The target was the NAC-A/B domain of the nascent polypeptide-associated complex protein from Thermoplasma acidophilum. Its site combined a methionine-rich helix near the N-terminus, a neighbouring surface of strands and the adjoining loops.

Target sequence: RMNSREMRRLMAQMGIKSTEMDDVTKVIFKGKTKDYVIDNAQVTMIEAQGVKTFQVVGTMREVPKEPEE

The binder was a nanobody (VHH), which started as: QVQLVESGGSLVQPGGSLRLSCAASGRVGIIILMGWFRQAPGKEREFVAAIIWITGTTNYADSAKGRFTLSRDNTKNTVYLQMNSLKPDDTAVYYCAALMLEVYGGKIYLEDYWGQGTQVTVSS

Predicted complex (target, then binder):
Amino acid sequence: RMNSREMRRLMAQMGIKSTEMDDVTKVIFKGKTKDYVIDNAQVTMIEAQGVKTFQVVGTMREVPKEPEE
Amino acid sequence: QVQLVESGGSLVQPGGSLRLSCAASGRVGIIILMGWFRQAPGKEREFVAAIIWITGTTNYADSAKGRFTLSRDNTKNTVYLQMNSLKPDDTAVYYCAALMLEVYGGKIYLEDYWGQGTQVTVSS
Repeated sequence: RMNSREMRRLMAQMGIKSTEMDDVTKVIFKGKTKDYVIDNAQVTMIEAQGVKTFQVVGTMREVPKEPEE
Repeated sequence: QVQLVESGGSLVQPGGSLRLSCAASGRVGIIILMGWFRQAPGKEREFVAAIIWITGTTNYADSAKGRFTLSRDNTKNTVYLQMNSLKPDDTAVYYCAALMLEVYGGKIYLEDYWGQGTQVTVSS
């Protein structure tokens, strides 16, 4: 659903920006003991006054860490 | 569903004070911002004050600066608007509004929610 005109105006005034990151297909969280992979991830970046946060949606799987070369 | 419930609207004399509250309940998503708009008879609904949830930064309309204070209780998904030095021009229905990030069916939506409004009347 589209946001109301009043809310869109407020978002612009307060520097709130939402970006669909459509070219991201995979998200990898590199952990201390394992890695976590979300294939076919849907990622939305929310920026508010220079602070970037990310909502990531998808099925996560754990993978062993690959040996370093 | 998310519900925003306002309270605290009343009749008050010029120069008086009033405290409005708004609580978000139900399946509350990730709050991006929460705040207040108002609408006087025959006028467009206008911004009053809002707070960005992650930073705690508040923003006020010019007509509210110095007289109104927005605060929040993170644990209750609630905002409060303290209104001081009220003038007849502040007479309006005050609407709570929130912008939330929602997830349905594996998809991400950015949605706004509005309360039913609470009447504030400033008159002798």

All structures and binding outcomes described here were computed rather than measured. Residues are numbered sequentially along each chain, not by an antibody scheme. Every swap was made in the binder, and each mutant was built on and compared with the template, the best design up to that point.

## Mutant 1: I54L, L99P, D112L

Together, I54L, L99P and D112L ranked worse than the starting template. In CDR3, leucine 112 gave up the aspartate's hydrogen bonds to target N3 and S4, while proline 99 lost target M7 and met M14 and I16. Position 54 in CDR2 still touched target T53. The whole binder shifted, and no single swap could be blamed.

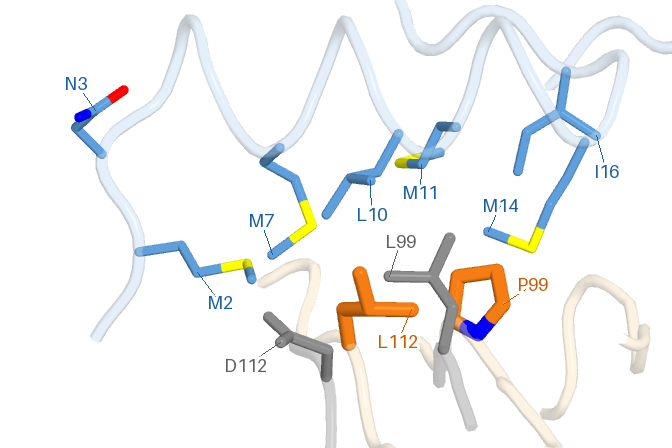
D112L and L99P near target N3, M7, M11 and M14, with old side chains gray, new ones orange and target residues blue. Only one of the repeated predictions is pictured each time, with dashes for its possible hydrogen bonds; the text follows the consensus of the predictions, so the two can differ.

## Mutant 2: V103Q, D112S

The CDR3 pair V103Q and D112S was predicted to bind far more weakly. Glutamine 103 hardly reached target V57, against which valine had rested. Serine 112 lay against target M2 and M7 without the hydrogen bonds to N3 and S4. Either change may have contributed.

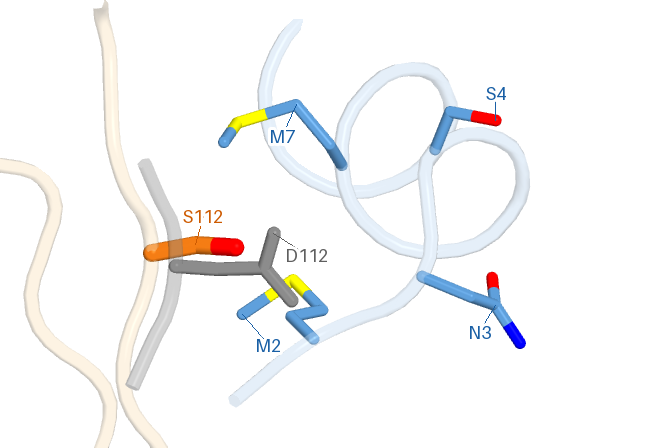
D112S beside target M2, N3, S4 and M7.

## Mutant 3: D112G

D112G alone ranked better and became the template. The aspartate's hydrogen bonds gave way to a backbone-to-backbone hydrogen bond with target M2. Binder F47 and A50 gained contact with target M14, although binder R45 lost its salt bridge to target E6. Lacking a side chain, glycine probably let the two backbones approach each other.

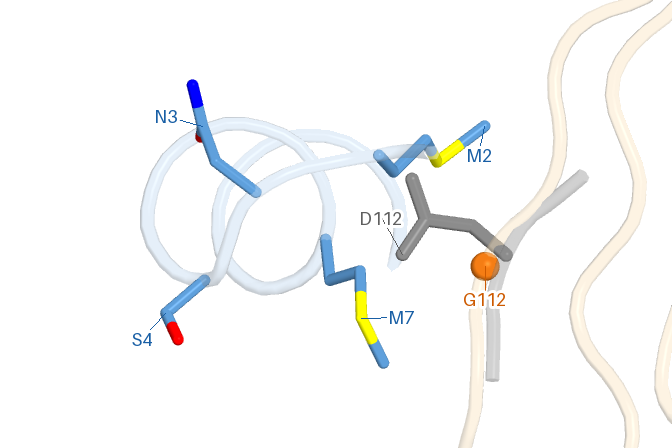
D112G with target M2, N3, S4 and M7.

## Mutant 4: I54Y, A97D, I108R

Combining I54Y, A97D and I108R gave a design that ranked worse. In CDR3, arginine 108 hydrogen-bonded to the target backbone at Q42 and Q55 but lost isoleucine's packing against T44 and Q55. Aspartate 97 put a charge against nonpolar target M2, and tyrosine 54 stayed on target T53. The new charges may have suited these surfaces poorly.

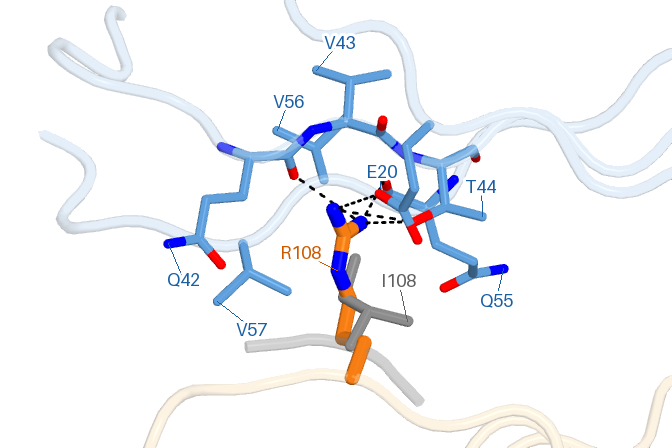
I108R among target Q42, T44, Q55 and V57.

## Mutant 5: I32V

I32V in CDR1 ranked about the same and was not kept. The shorter side chain held on to target I16 but no longer reached I46, suggesting that this second contact was dispensable.

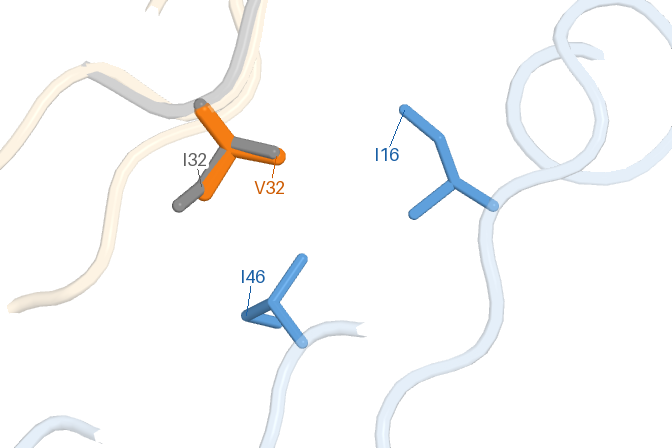
I32V next to target I16 and I46.

## Mutant 6: N59Q, A97I

With N59Q and A97I, predicted binding was essentially unchanged, and the template stood. Glutamine 59 in CDR2 stayed against target M14 but lost a hydrogen bond to the Q13 backbone. Isoleucine 97 reached target M2 and L10, while binder F47 lost L10. Gains and losses may have cancelled.

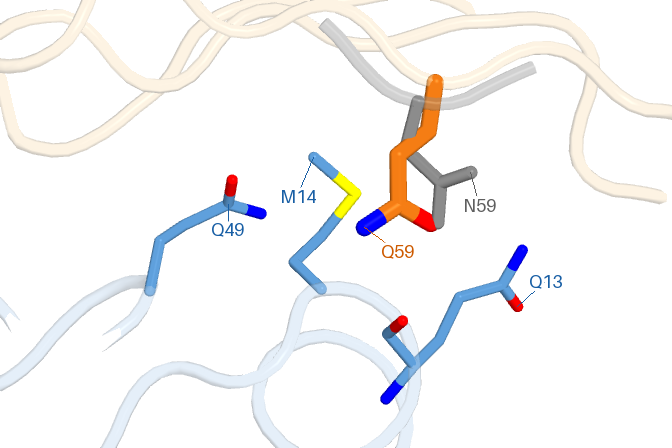
N59Q near target Q13, M14 and Q49.

## Mutant 7: L99F, Y113E

L99F with Y113E ranked far worse. Phenylalanine 99 exchanged target M7 for M2 and M14, and glutamate 113, at the end of CDR3, added a salt bridge to target R1. Meanwhile, binder L33 and F47 lost target L10, and binder I32 lost target I16. The bulky ring may have disturbed the surrounding packing, though it was not tested alone.

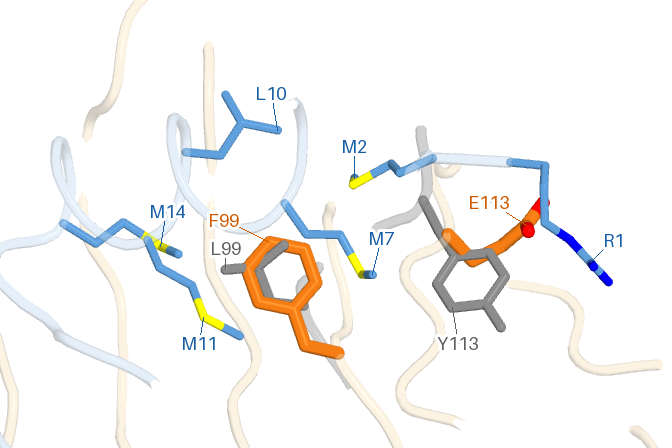
L99F and Y113E with target R1, M2, M7, L10 and M14.

## Mutant 8: I32K, A50G, L99E

Far weaker binding was predicted for I32K, A50G and L99E. The mutant could not be placed reliably on the target, so its contacts were unknown. The replaced residues had covered target I16 and I46, along with M7, L10, M11 and M14 on the helix. Bringing charges onto this hydrophobic surface was a likely cause.

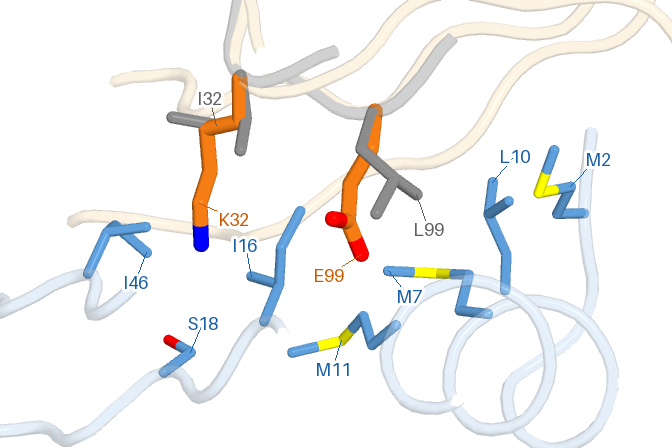
I32K and L99E, laid onto the template's pose, near target M7, L10, M11, I16 and I46.

## Mutant 9: I51L

The CDR2 swap I51L ranked level with the template and was left behind. Both side chains only grazed target M14, consistent with a minor role at the interface.

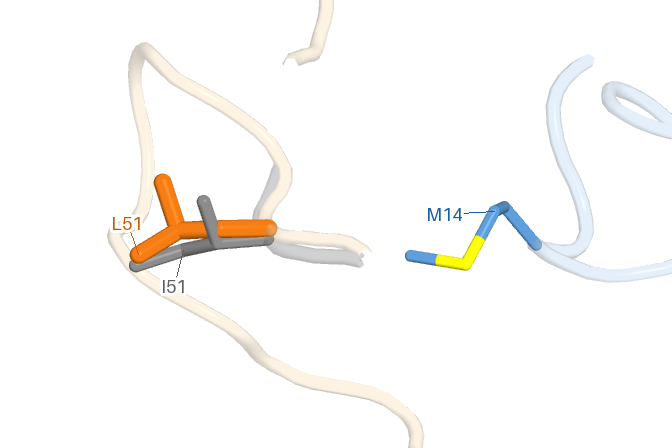
I51L and target M14.

## Mutant 10: A98Y

A98Y in CDR3 ranked worse. Like alanine, tyrosine scarcely met target M2, but neighbouring binder L99 lost its contact with target L10. The cost was probably indirect, with the large ring altering how the loop sat.

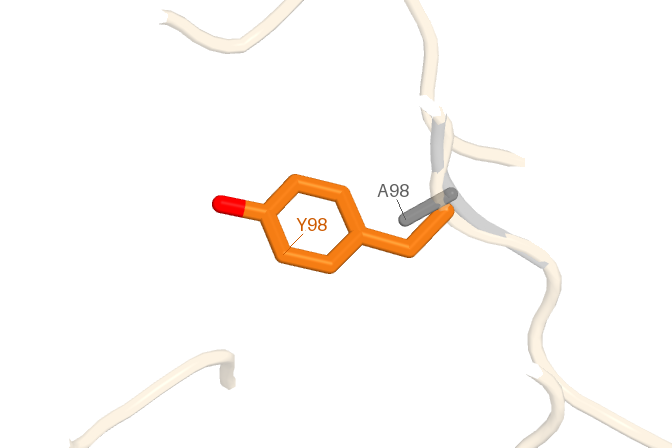
A98Y, with no target residue close enough to be drawn.

## Mutant 11: I54E, T55K, Y113D

The mutant carrying I54E, T55K and Y113D was predicted to bind more weakly. In CDR2, glutamate 54 let go of target T53, and lysine 55 only brushed target V51, where threonine had packed. Binder D113 and E102 formed salt bridges with target R1, but these apparently did not offset the lost packing, which extended to target L10 and I16.

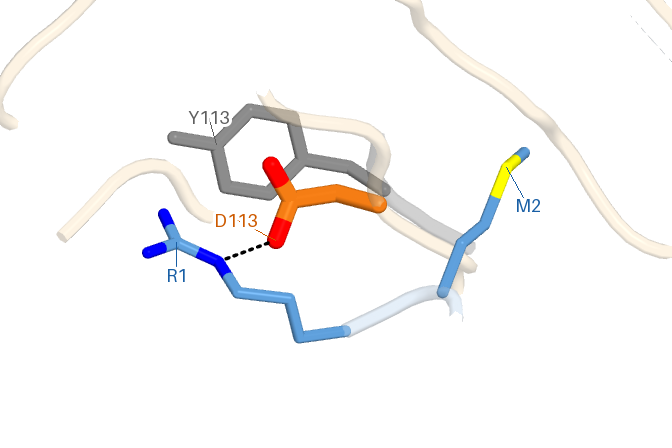
Y113D beside target R1 and M2.

## Mutant 12: T55P, G106W

T55P and G106W together ranked better, and both entered the template. Proline 55 kept target V51 and added Q49. In CDR3, tryptophan 106 covered target V57 and G58, where glycine had offered almost nothing. The added packing seemed to outweigh lost hydrogen bonds from binder N59 and I108, though each swap's share was unknown.

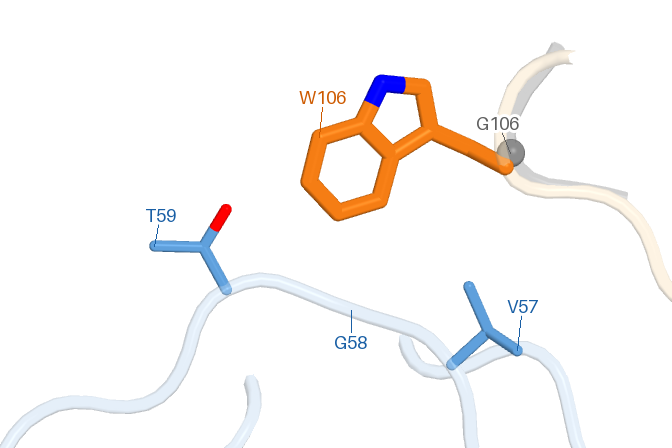
G106W near target V57, G58 and T59.

## Mutant 13: L33G, L101Q, E111R

Predicted binding weakened with L33G, L101Q and E111R. Glycine 33 removed CDR1 packing against target M14 and I16, and glutamine 101 in CDR3 kept target Q55 but lost I46. Arginine 111 replaced a salt bridge to target R1 with a close approach of two positive charges. Any of these could have been costly.

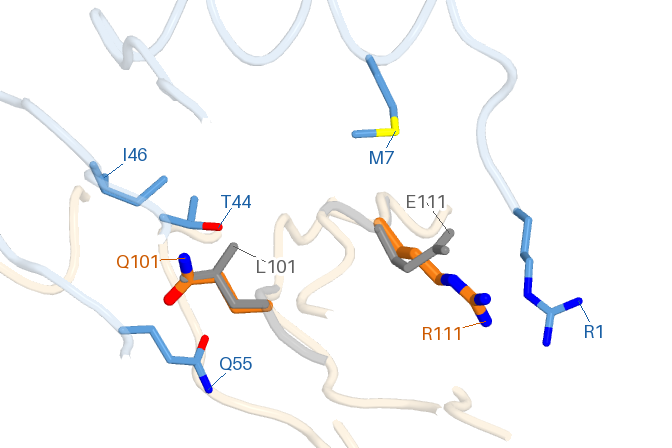
L101Q and E111R with target R1, I46 and Q55.

## Mutant 14: L99A

On its own, L99A ranked far worse. Leucine had rested on target M7 and L10, whereas alanine made no lasting contact. CDR2 also lost contacts with target Q49 and T53, suggesting that this leucine helped seat the whole binder.

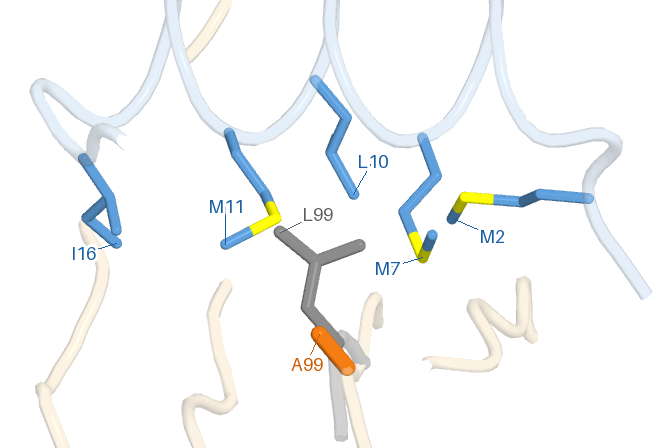
L99A among target M7, L10, M11 and I16.

## Mutant 15: I32S, I52D, G112K

I32S, I52D and G112K produced a mutant predicted to bind far more weakly. No dependable bound arrangement emerged, so only the old contacts offered clues. The isoleucines had covered target M14, I16, I46 and Q49, and glycine had bonded to the target's M2 backbone. Polar replacements plausibly undid that packing, and lysine may have crowded the backbone contact.

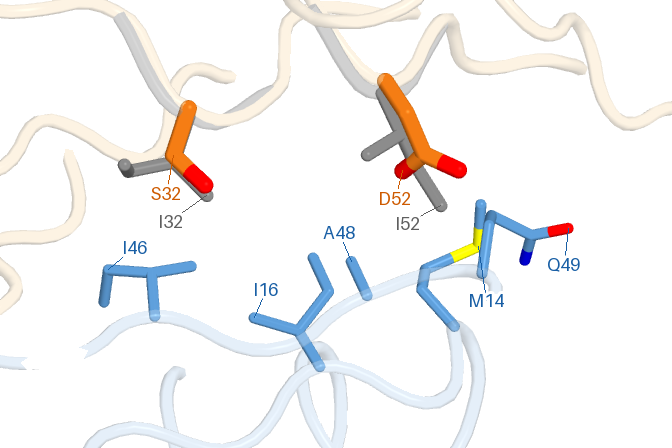
I52D and I32S, laid onto the template's pose, near target M14, I16, I46 and Q49.

## Mutant 16: V103T

V103T made no appreciable difference to the ranking, and the template kept valine. Threonine sat against target V57 as valine had, probably because the two share a similar size and branched shape.

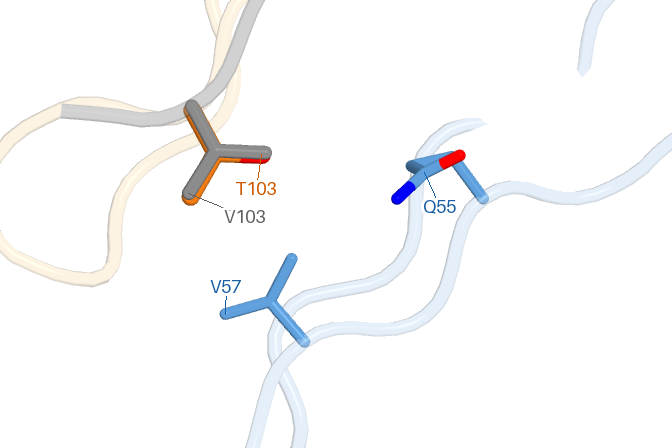
V103T beside target Q55 and V57.

## Mutant 17: I30T, E102Q, V103T

With I30T, E102Q and V103T, the design was predicted to bind more tightly, and all three were carried forward. Threonine 30 in CDR1 hydrogen-bonded to target Q55, which isoleucine had hardly reached. Position 103 stayed on target V57, position 102 had no stable contact before or after, and binder E111 gained packing against target R1. Since V103T alone had been neutral, the new hydrogen bond was a plausible explanation, but I30T was never separated from E102Q.

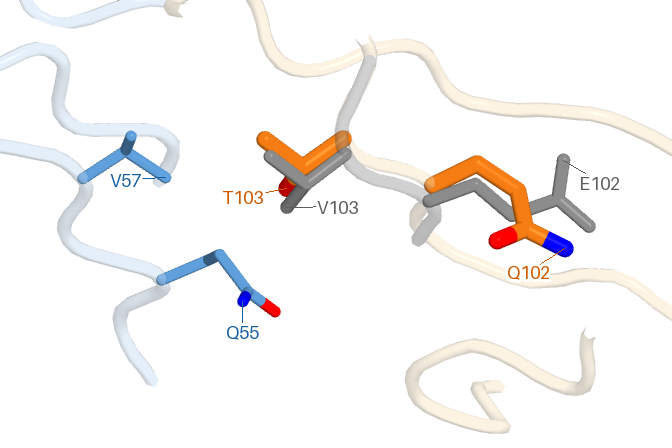
V103T and E102Q near target Q55 and V57.

## Mutant 18: G112I

G112I ranked worse. Isoleucine met target M7 and L10 but forfeited glycine's backbone hydrogen bonds to R1 and M2. Binder L33 and L99 lost target L10, although binder R45 regained its salt bridge to target E6. The side chain probably held the backbones apart and competed with existing packing.

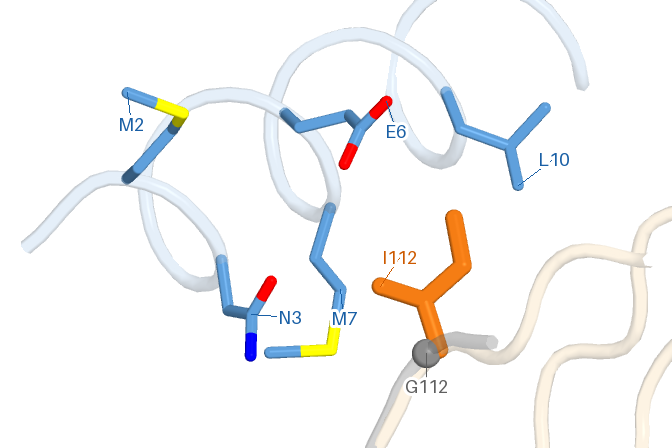
G112I among target M2, E6, M7 and L10.

## The final design

The best design was mutant 17, carrying I30T, T55P, E102Q, V103T, G106W and D112G. It ranked far better than the start, and its interface was predicted with confidence.

Final sequence: QVQLVESGGSLVQPGGSLRLSCAASGRVGTIILMGWFRQAPGKEREFVAAIIWIPGTTNYADSAKGRFTLSRDNTKNTVYLQMNSLKPDDTAVYYCAALMLQTYGWKIYLEGYWGQGTQVTVSS

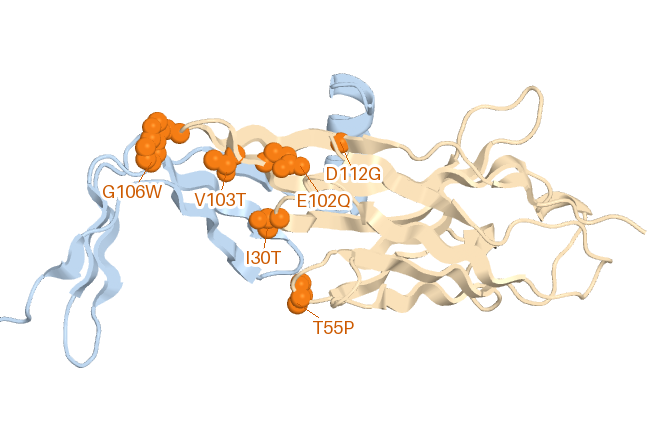
The whole final complex, with the target pale blue, the binder pale orange and side chains that differ from the start as orange spheres.

## What the target wanted

The predictions favored hydrophobic cover over the target's helix and adjacent I16. The clearest requirement was a medium-sized aliphatic side chain at binder position 99: leucine far outranked alanine, and mutants containing proline, phenylalanine or glutamate there also lost ground. Binder I32, L33, F47, A50 and I52 extended this patch, with valine tolerated at 32.

At the target's N-terminus, the predictions favored glycine at binder position 112, with its backbone bonded to target R1 and M2, beside an acidic residue at 111. Across the strands and loops, the best design kept nonpolar binder I54, L101 and I108, and either valine or threonine served at 103. Binder P55 with W106, and a hydrogen-bonding T30, were favored only as parts of combined swaps.

The changes to avoid were added bulk at binder positions 98 and 112 and a trimmed side chain at 99. Combined swaps also argued against charges on the hydrophobic patches and a positive charge facing target R1. Extra salt bridges did not rescue any mutant that had lost packing on the helix.